# Designing a minibinder against arsenate reductase

The target is a glutaredoxin-dependent arsenate reductase from Bacteroidota, possibly a single domain of the protein.

Target sequence: MYQIYHNPQCKKSREGLKYLENKGLNFQIKKYLVDGISPEELKKIFVMLDKKPLEMVRKQESDFKNNYKGKSFSDDEWVSIISKNLKLLQRPIIVHGYKAVLANPPENLDDLIK

Starting binder, 73 residues: QNSKYYSSEEMDKIINAFEKELKIKGKETDLSKMIIKEMKKVTAELEKNPKEAKKYSKEFDKLAKKMLKILNQ

Structure prediction before any mutation:
């Protein structure tokens, strides 16, 4: 069962979802801006992505530029910041099993399929 | 023998060490259990196909790196 962490108001997230739909795979949509993502779940997602939390921050967001740019934080601190400011999280994230990808570009999904 | 690649016995020892550390640190989660299951599957595949040792060592290393990240969280 695939899961997609999706923001319906984001063009890149919609493109990733469309690519996933076209593969004919079974999946669930997680509207994470509505439901939230706990720090513990974010830690799991970053392990599955094989990425540090800072790599998954949208550095073009005004909140990042205004409040966090140029500052140093631990991985645990970034997990907390992202959990409290989920607009900062890069999307869409597609999860399957113990692996995940950032599906921007959408073709990154092919790395999960093998 | 002096191989660049893991034997299945070496893989089993590493898996056992990870299982022990997961219990000690209280980190037996659905994710960590799934990774252990996959590591055991890679070990079994190596036993069946010893000439693919490079392939299975590479797969095993990727899983071990994920496990180390969990244990260090």
């Amino acid at each position: 069962m695939y899961q997609i962490y999706h923001n319906p108001q984001c063009k890149k997230s919609r493109e990733g979802l469309k690519y996933l739909e076209n593969k004919g795979l079974n999946f669930q949509i997680k509207k994470y801006l509505v439901d939230g993502i706990s720090p513990e779940e974010l830690k799991k997602i970053f392990v599955m992505l094989d990425k540090k939390p800072l790599e998954m921050v949208r550095k073009q967001e005004s909140d990042f530029k205004n409040n966090y740019k140029g500052k140093s934080f631990s991985d645990d601190e970034w997990v907390s910041i992202i959990s409290k400011n989920l607009k900062l999280l890069q999307r869409p994230i597609i999860v399957h099993g113990y692996k995940a990808v950032l599906a921007n570009p959408p073709e990154n999904l092919d790395d999960l399929i093998k | 023998q002096n191989s660049k690649y893991y034997s299945s016995e070496e893989m089993d020892k590493i898996i056992n060490a990870f299982e022990k550390e997961l219990k000690i640190k209280g980190k037996e989660t659905d994710l960590s259990k799934m990774i252990i299951k996959e590591m055991k599957k890679v070990t079994a595949e190596l036993e069946k196909n010893p000439k693919e040792a490079k392939k299975y060592s590479k797969e095993f290393d990727k899983l071990a790196k994920k496990m180390l990240k969990i244990l260090n969280q």

The site on the target comprises helical residues K43, K44, F46, V47 and M48, loop residues D50, K51, G97 and Y98, and strand residue K99. All structures and binding outcomes here are computational estimates, and none has been measured. Every mutation is in the binder, and each candidate is compared with the current lead, the best design so far.

## Helix 2 and helix 1

Problem: Binder L31, on helix 2, rests against target K44, V47, M48 and Y98. Any predicted benefit from L31->M?

Solution: None. It is a predicted liability, and the candidate has no reliable placement on the target. Methionine is also hydrophobic, so leucine's branched shape may matter.

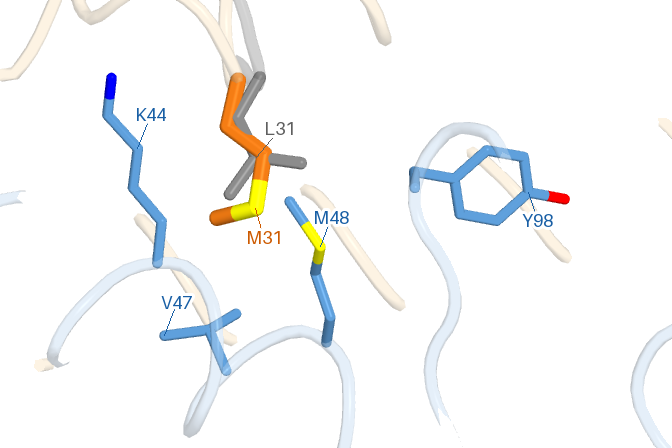
L31->M near target K44, V47, M48 and Y98, with the old side chain gray, the new one orange and target residues blue. The close-ups each come from a single predicted structure, whose polar contacts are dashed; the text follows the consensus of the predictions, so the two can differ.

Problem: Binder S8, on helix 1, makes no lasting target contact. What is the computed outcome of S8->A?

Solution: No meaningful shift, so S8 stays. Alanine makes no lasting contact either, suggesting that the hydroxyl matters little.

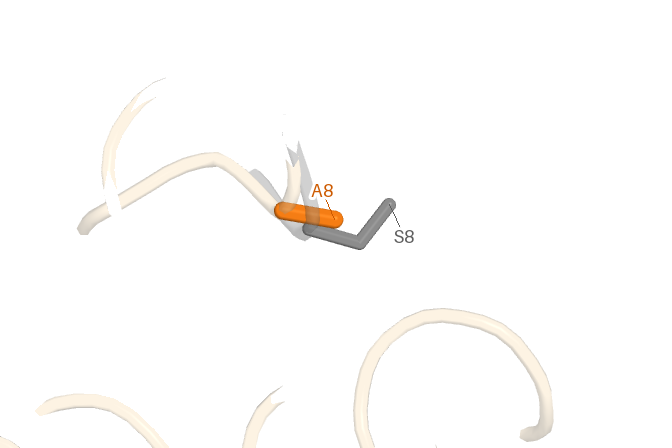
S8->A, with no target residue close enough to show.

## The contact face of helices 2 and 3

Problem: Binder L31, E38 and L63 all touch target Y98, while binder K69 forms a salt bridge with target D50. Are L31->F, E38->D, L63->F and K69->E together a predicted improvement or regression?

Solution: A regression, with an uncertain binding geometry. Two new rings may crowd Y98, and glutamate may repel D50, but neither effect is isolated.

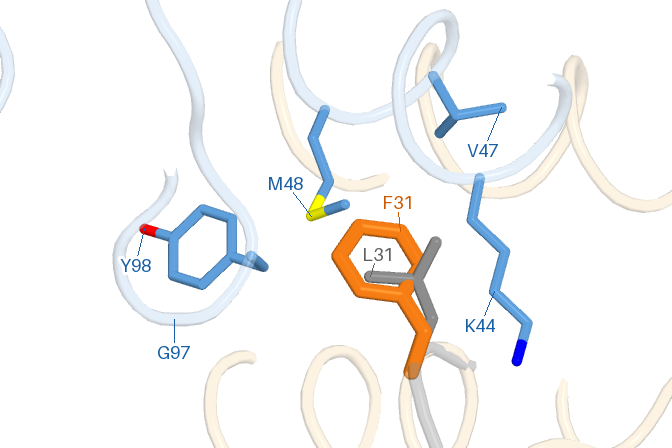
L31->F overlaid on the earlier pose, near target K44, V47, M48 and Y98.

Problem: Binder L31 sits between the target helix and Y98. Is the L31->K candidate predicted to bind more tightly?

Solution: No, predicted binding is weaker, and no dependable complex emerges. Lysine probably brings an unwelcome charge into a largely nonpolar patch beside target K44.

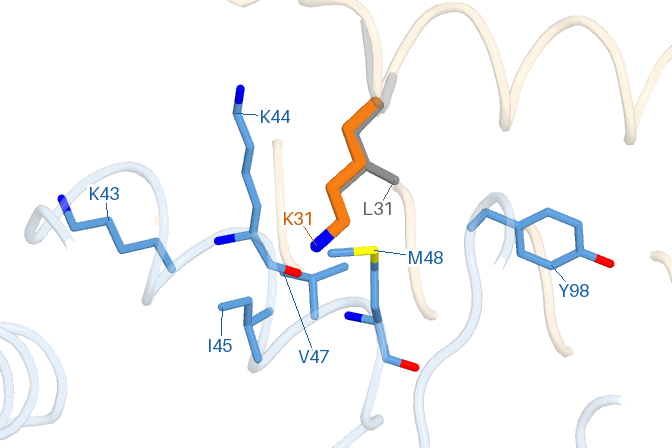
L31->K overlaid on the earlier pose, near target K44, V47, M48 and Y98.

Problem: Binder K66, on helix 3, hydrogen-bonds to the backbone of target V47 and M48 and lies against V47 and Y98. Does K66->L sacrifice predicted strength?

Solution: Yes, modelled strength drops and the placement becomes unclear. Leucine's side chain cannot donate hydrogen bonds, so a backbone anchor is probably lost.

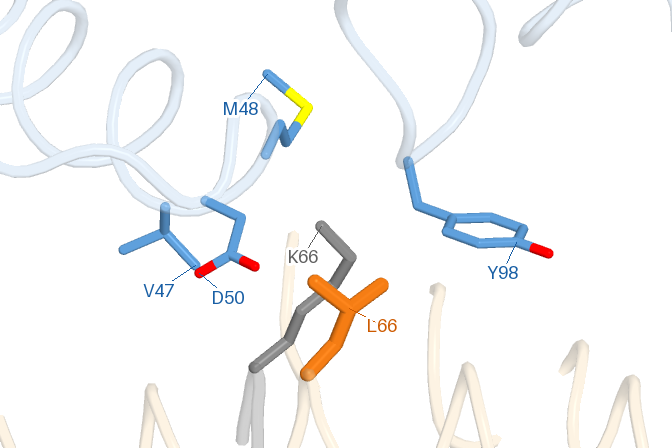
K66->L near target V47, M48, D50 and Y98.

Problem: Binder L31, L63 and K66 border target Y98, and binder K69 pairs with target D50. L31->E, L63->V, K66->M and K69->D: keep or toss?

Solution: Toss; predicted binding worsens, leaving no trustworthy contacts. Possible causes include a buried charge at 31, lost hydrogen bonds at 66 and an acid facing D50.

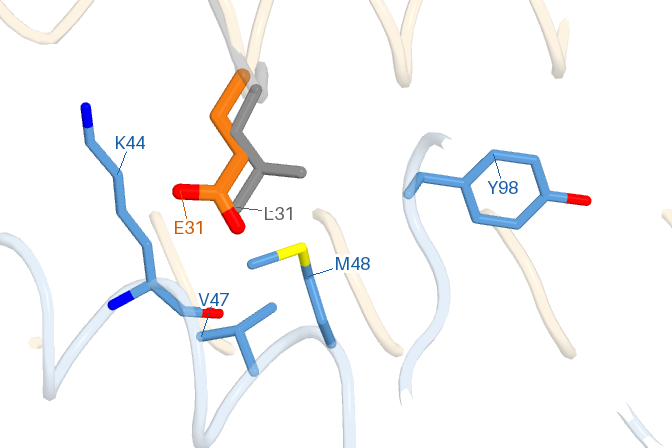
L31->E overlaid on the earlier pose, near target K44, V47, M48 and Y98.

Problem: Binder L31, M34 and I35 meet target Y98 from helix 2, while binder K69 bridges to target D50. Any predicted benefit from combining L31->F, M34->R, I35->M and K69->I?

Solution: None. The set is a computed liability with no settled pose. Reshaping three neighbors of Y98 may spoil the fit, though no single mutation can be blamed.

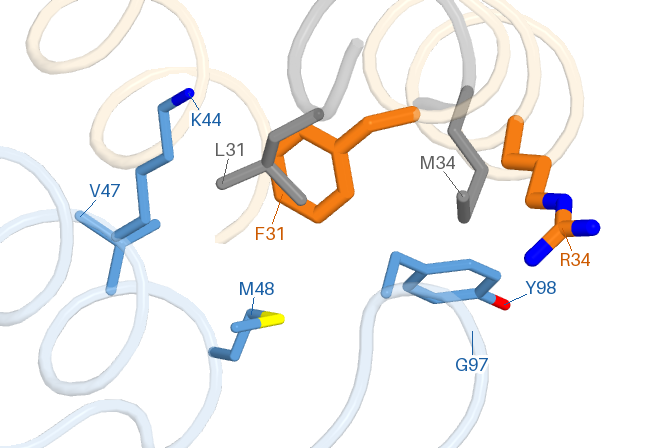
L31->F and M34->R near target K44, V47, M48, G97 and Y98.

Problem: Binder M34 lies against target G97 and Y98. What is the outcome of M34->R alone?

Solution: A reduction in predicted binding, with the new contacts unresolved. This loop surface likely suits a flexible nonpolar chain better than arginine's large charged tip.

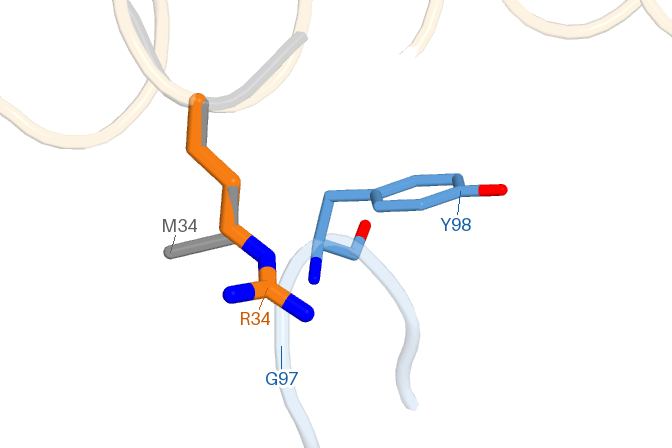
M34->R overlaid on the earlier pose, near target G97 and Y98.

## In and around the Y98 patch

Problem: Binder K62, on helix 3, has no persistent target contact. Is K62->E a predicted improvement or regression?

Solution: An improvement, and this candidate becomes the current lead. E62 has no persistent contact either, so contacts do not explain the gain. An acid might stabilize this lysine-rich helix.

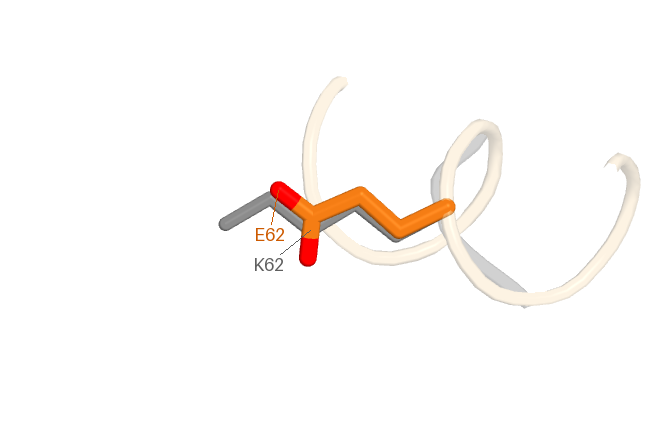
K62->E, with no target residue close enough to show.

Problem: Binder E38, on helix 2, leans on target Y98. Is the E38->D candidate expected to bind more tightly?

Solution: No, expected binding is far weaker, and the pose is unreliable. Aspartate keeps the charge but is one carbon shorter, which suggests that reach matters here.

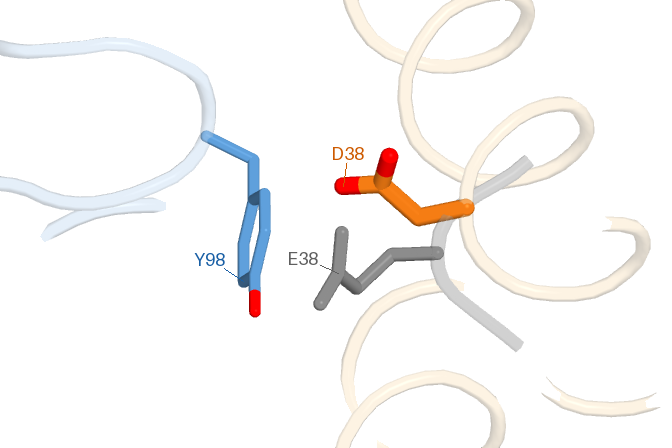
E38->D beside target Y98.

Problem: Binder I35 only grazes target Y98, while binder L63, K69 and I70 contact target Y98, D50 and V47, respectively. Do I35->F, L63->Y, K69->A and I70->N together sacrifice predicted strength?

Solution: Yes, a great deal, and no clear arrangement is modelled. Larger rings may crowd Y98, while polar asparagine is a poor partner for V47; their effects cannot be separated.

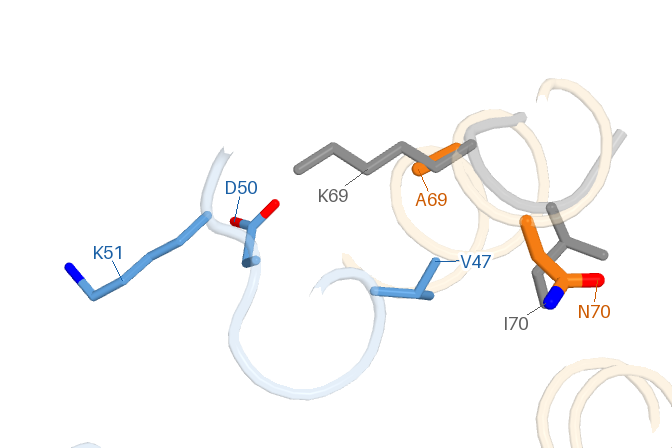
K69->A and I70->N overlaid on the earlier pose, near target V47, D50 and K51.

Problem: Binder L31 still nestles among target K44, V47, M48 and Y98. L31->A: keep or toss?

Solution: Toss; predicted binding worsens sharply, without a convincing pose. A lone methyl group probably leaves empty much of the space that leucine fills.

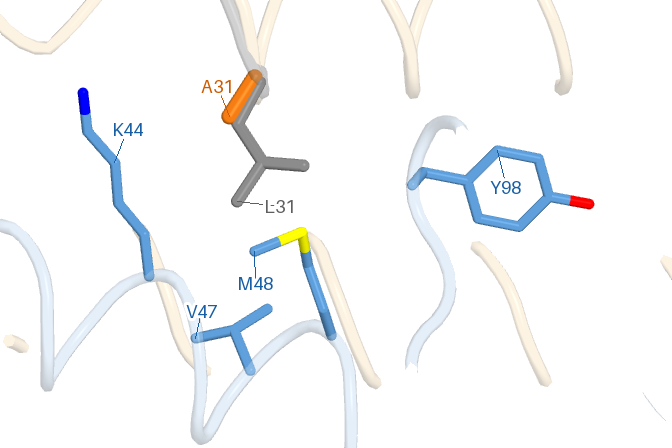
L31->A overlaid on the earlier pose, near target K44, V47, M48 and Y98.

Problem: Binder L31, E38, L63 and K66 surround target Y98, with K66 also bonding to the target backbone. Any predicted benefit from L31->F, E38->D, L63->V and K66->Q together?

Solution: None. They are a large predicted liability, and the interface is undefined. E38->D is very costly alone and could suffice, so this says little about the other three.

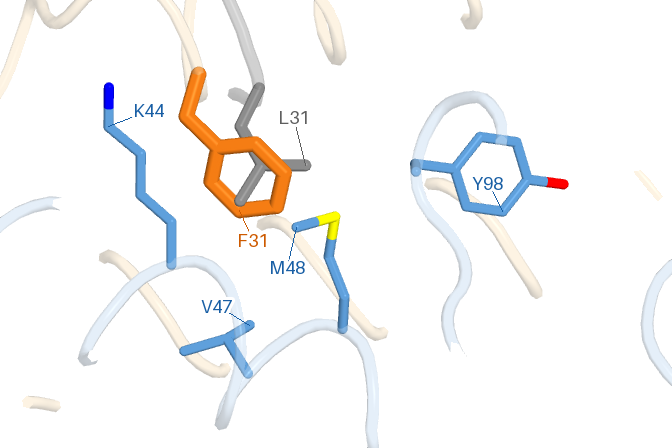
L31->F near target K44, V47, M48 and Y98.

## Helix 3 opposite target D50

Problem: Binder K69 makes a salt bridge with target D50. What is the outcome of K69->Y?

Solution: A reduction in computed binding, with no secure placement. A bulky, rigid ring may fit poorly where the target helix runs into its loop.

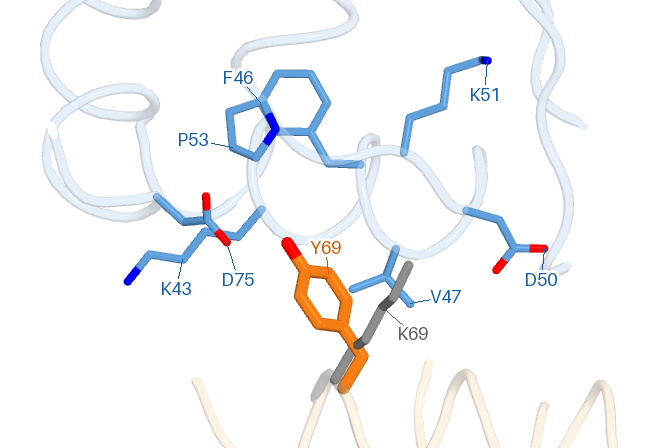
K69->Y near target K43, F46, V47, D50 and K51.

Problem: K69->M also replaces the lysine paired with target D50. Is it a predicted improvement or regression?

Solution: A large improvement, carried into the current lead. Binder M69 settles against target V47 and D50, while binder K66 gains contact and a salt bridge with D50. Methionine's slim, flexible chain seems to add nonpolar contact where tyrosine fits badly, with K66 taking over the charge pairing.

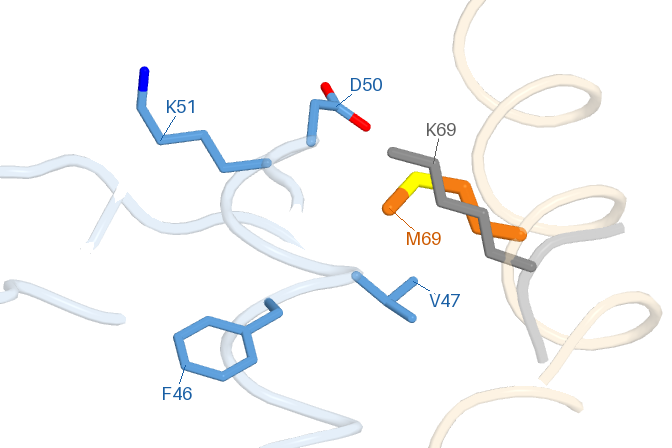
K69->M near target F46, V47, D50 and K51.

Problem: Binder M69 touches target V47 and D50; binder K37, K41 and E62 make no regular target contact. Is a candidate with K37->D, K41->M, E62->K and M69->K predicted to bind more tightly?

Solution: No, predicted binding is far weaker and its geometry is in doubt. Reversing both adopted mutations is the likely cause, although the two helix 2 changes may contribute.

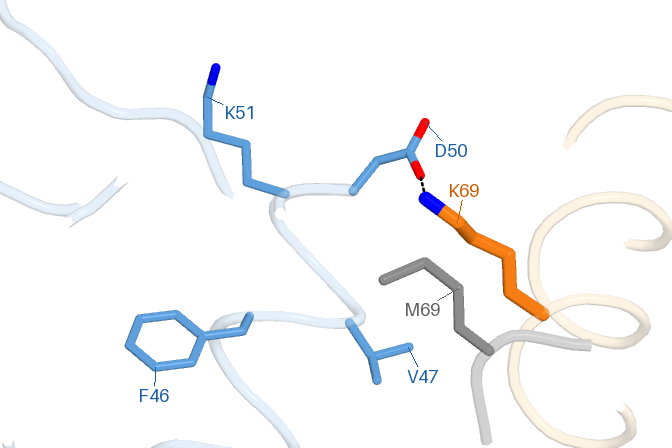
M69->K near target F46, V47, D50 and K51.

## The binder's periphery and the target helix

Problem: Binder Y5 and T29 lie in loops, and D12 and A17 in helix 1, all without sustained target contact. Do Y5->I, D12->S, A17->S and T29->N sacrifice predicted strength?

Solution: No, predicted strength improves, and all four join the current lead. Only N29 gains a contact, against target K44. It may extend the interface's edge, but no candidate tests it alone.

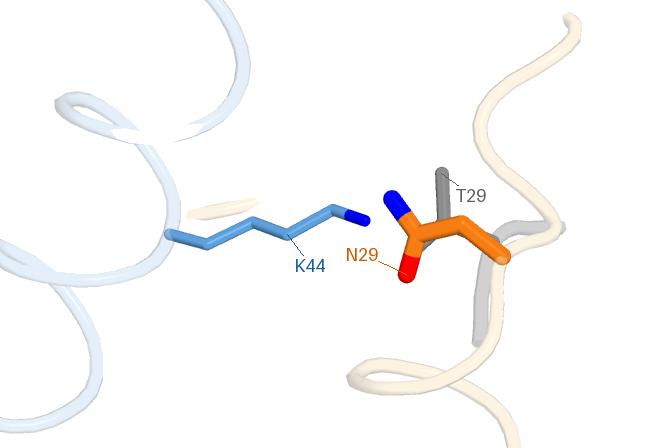
T29->N beside target K44.

Problem: In the current lead, binder D30 forms a salt bridge with target K44, binder L31 and M34 flank target Y98, and binder K66 engages the target backbone and D50. D30->E, L31->M, M34->R and K66->W: keep or toss?

Solution: Toss; modelled binding worsens greatly, and no contacts can be assigned with confidence. L31->M and M34->R each hurt alone in the starting design, and tryptophan probably cannot replace lysine's polar bonds.

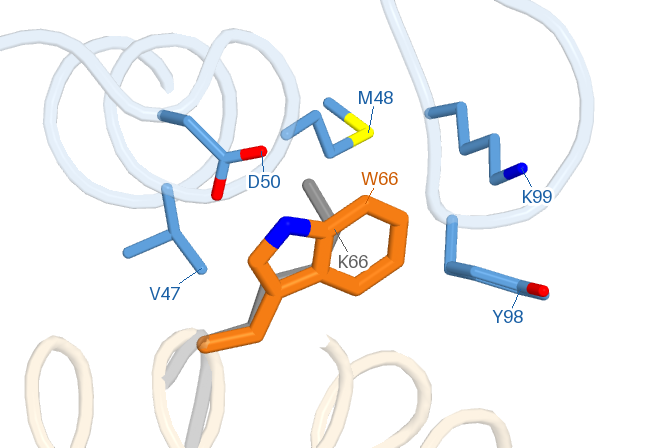
K66->W overlaid on the earlier pose, near target V47, M48, D50 and Y98.

Problem: Binder K66 hydrogen-bonds to the backbone of target V47 and M48, pairs with D50 and touches Y98. Any predicted benefit from K66->Y alone?

Solution: None. It is a large predicted liability, with no well-defined complex. Tyrosine can donate a hydrogen bond, but like leucine it lacks the flexible, positively charged tip that this spot appears to need.

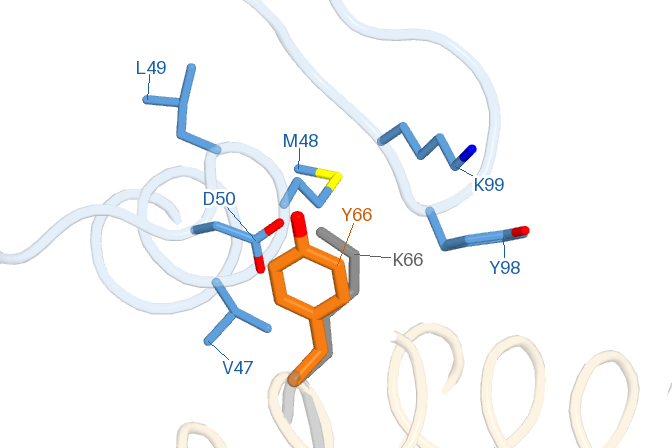
K66->Y overlaid on the earlier pose, near target V47, M48, D50 and Y98.

## The whole interface

The best design overall carries Y5->I, D12->S, A17->S, T29->N, K62->E and K69->M. It is predicted to bind far better than the start, with a confidently modelled interface.

Final sequence: QNSKIYSSEEMSKIINSFEKELKIKGKENDLSKMIIKEMKKVTAELEKNPKEAKKYSKEFDELAKKMLMILNQ

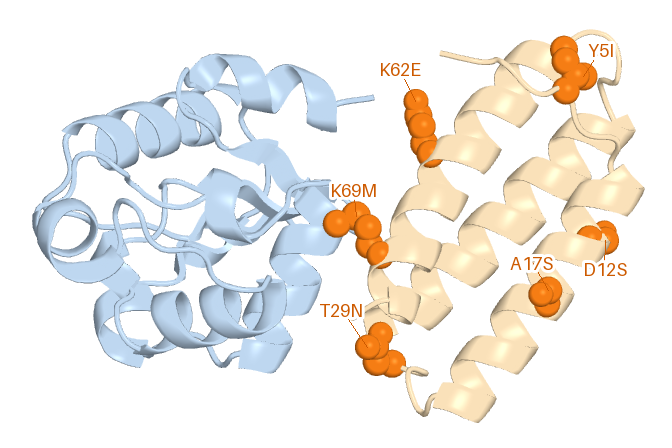
The final complex, with the target pale blue, the binder pale orange and side chains that differ from the start as orange spheres.

The predictions favor a binder that fits closely around target V47 and Y98. Binder position 31 prefers leucine to methionine, lysine or alanine. Position 34 prefers methionine to arginine, and position 38 prefers glutamate to the shorter aspartate. Binder L63 and I70 complete the nonpolar contact, though neither is tested alone.

On helix 3, the predictions favor lysine at 66, reaching the target backbone and D50, alongside flexible, nonpolar methionine at 69. At the edges, binder N29 and D30 meet target K44, and binder Q73 hydrogen-bonds to the backbone of target K43, although their individual worth is unknown. Glutamate at 62 is favored without any lasting target contact.

The predictions argue against adding charge at 31 or 34, shortening 31 or 38, replacing K66, or placing a bulky ring at 69.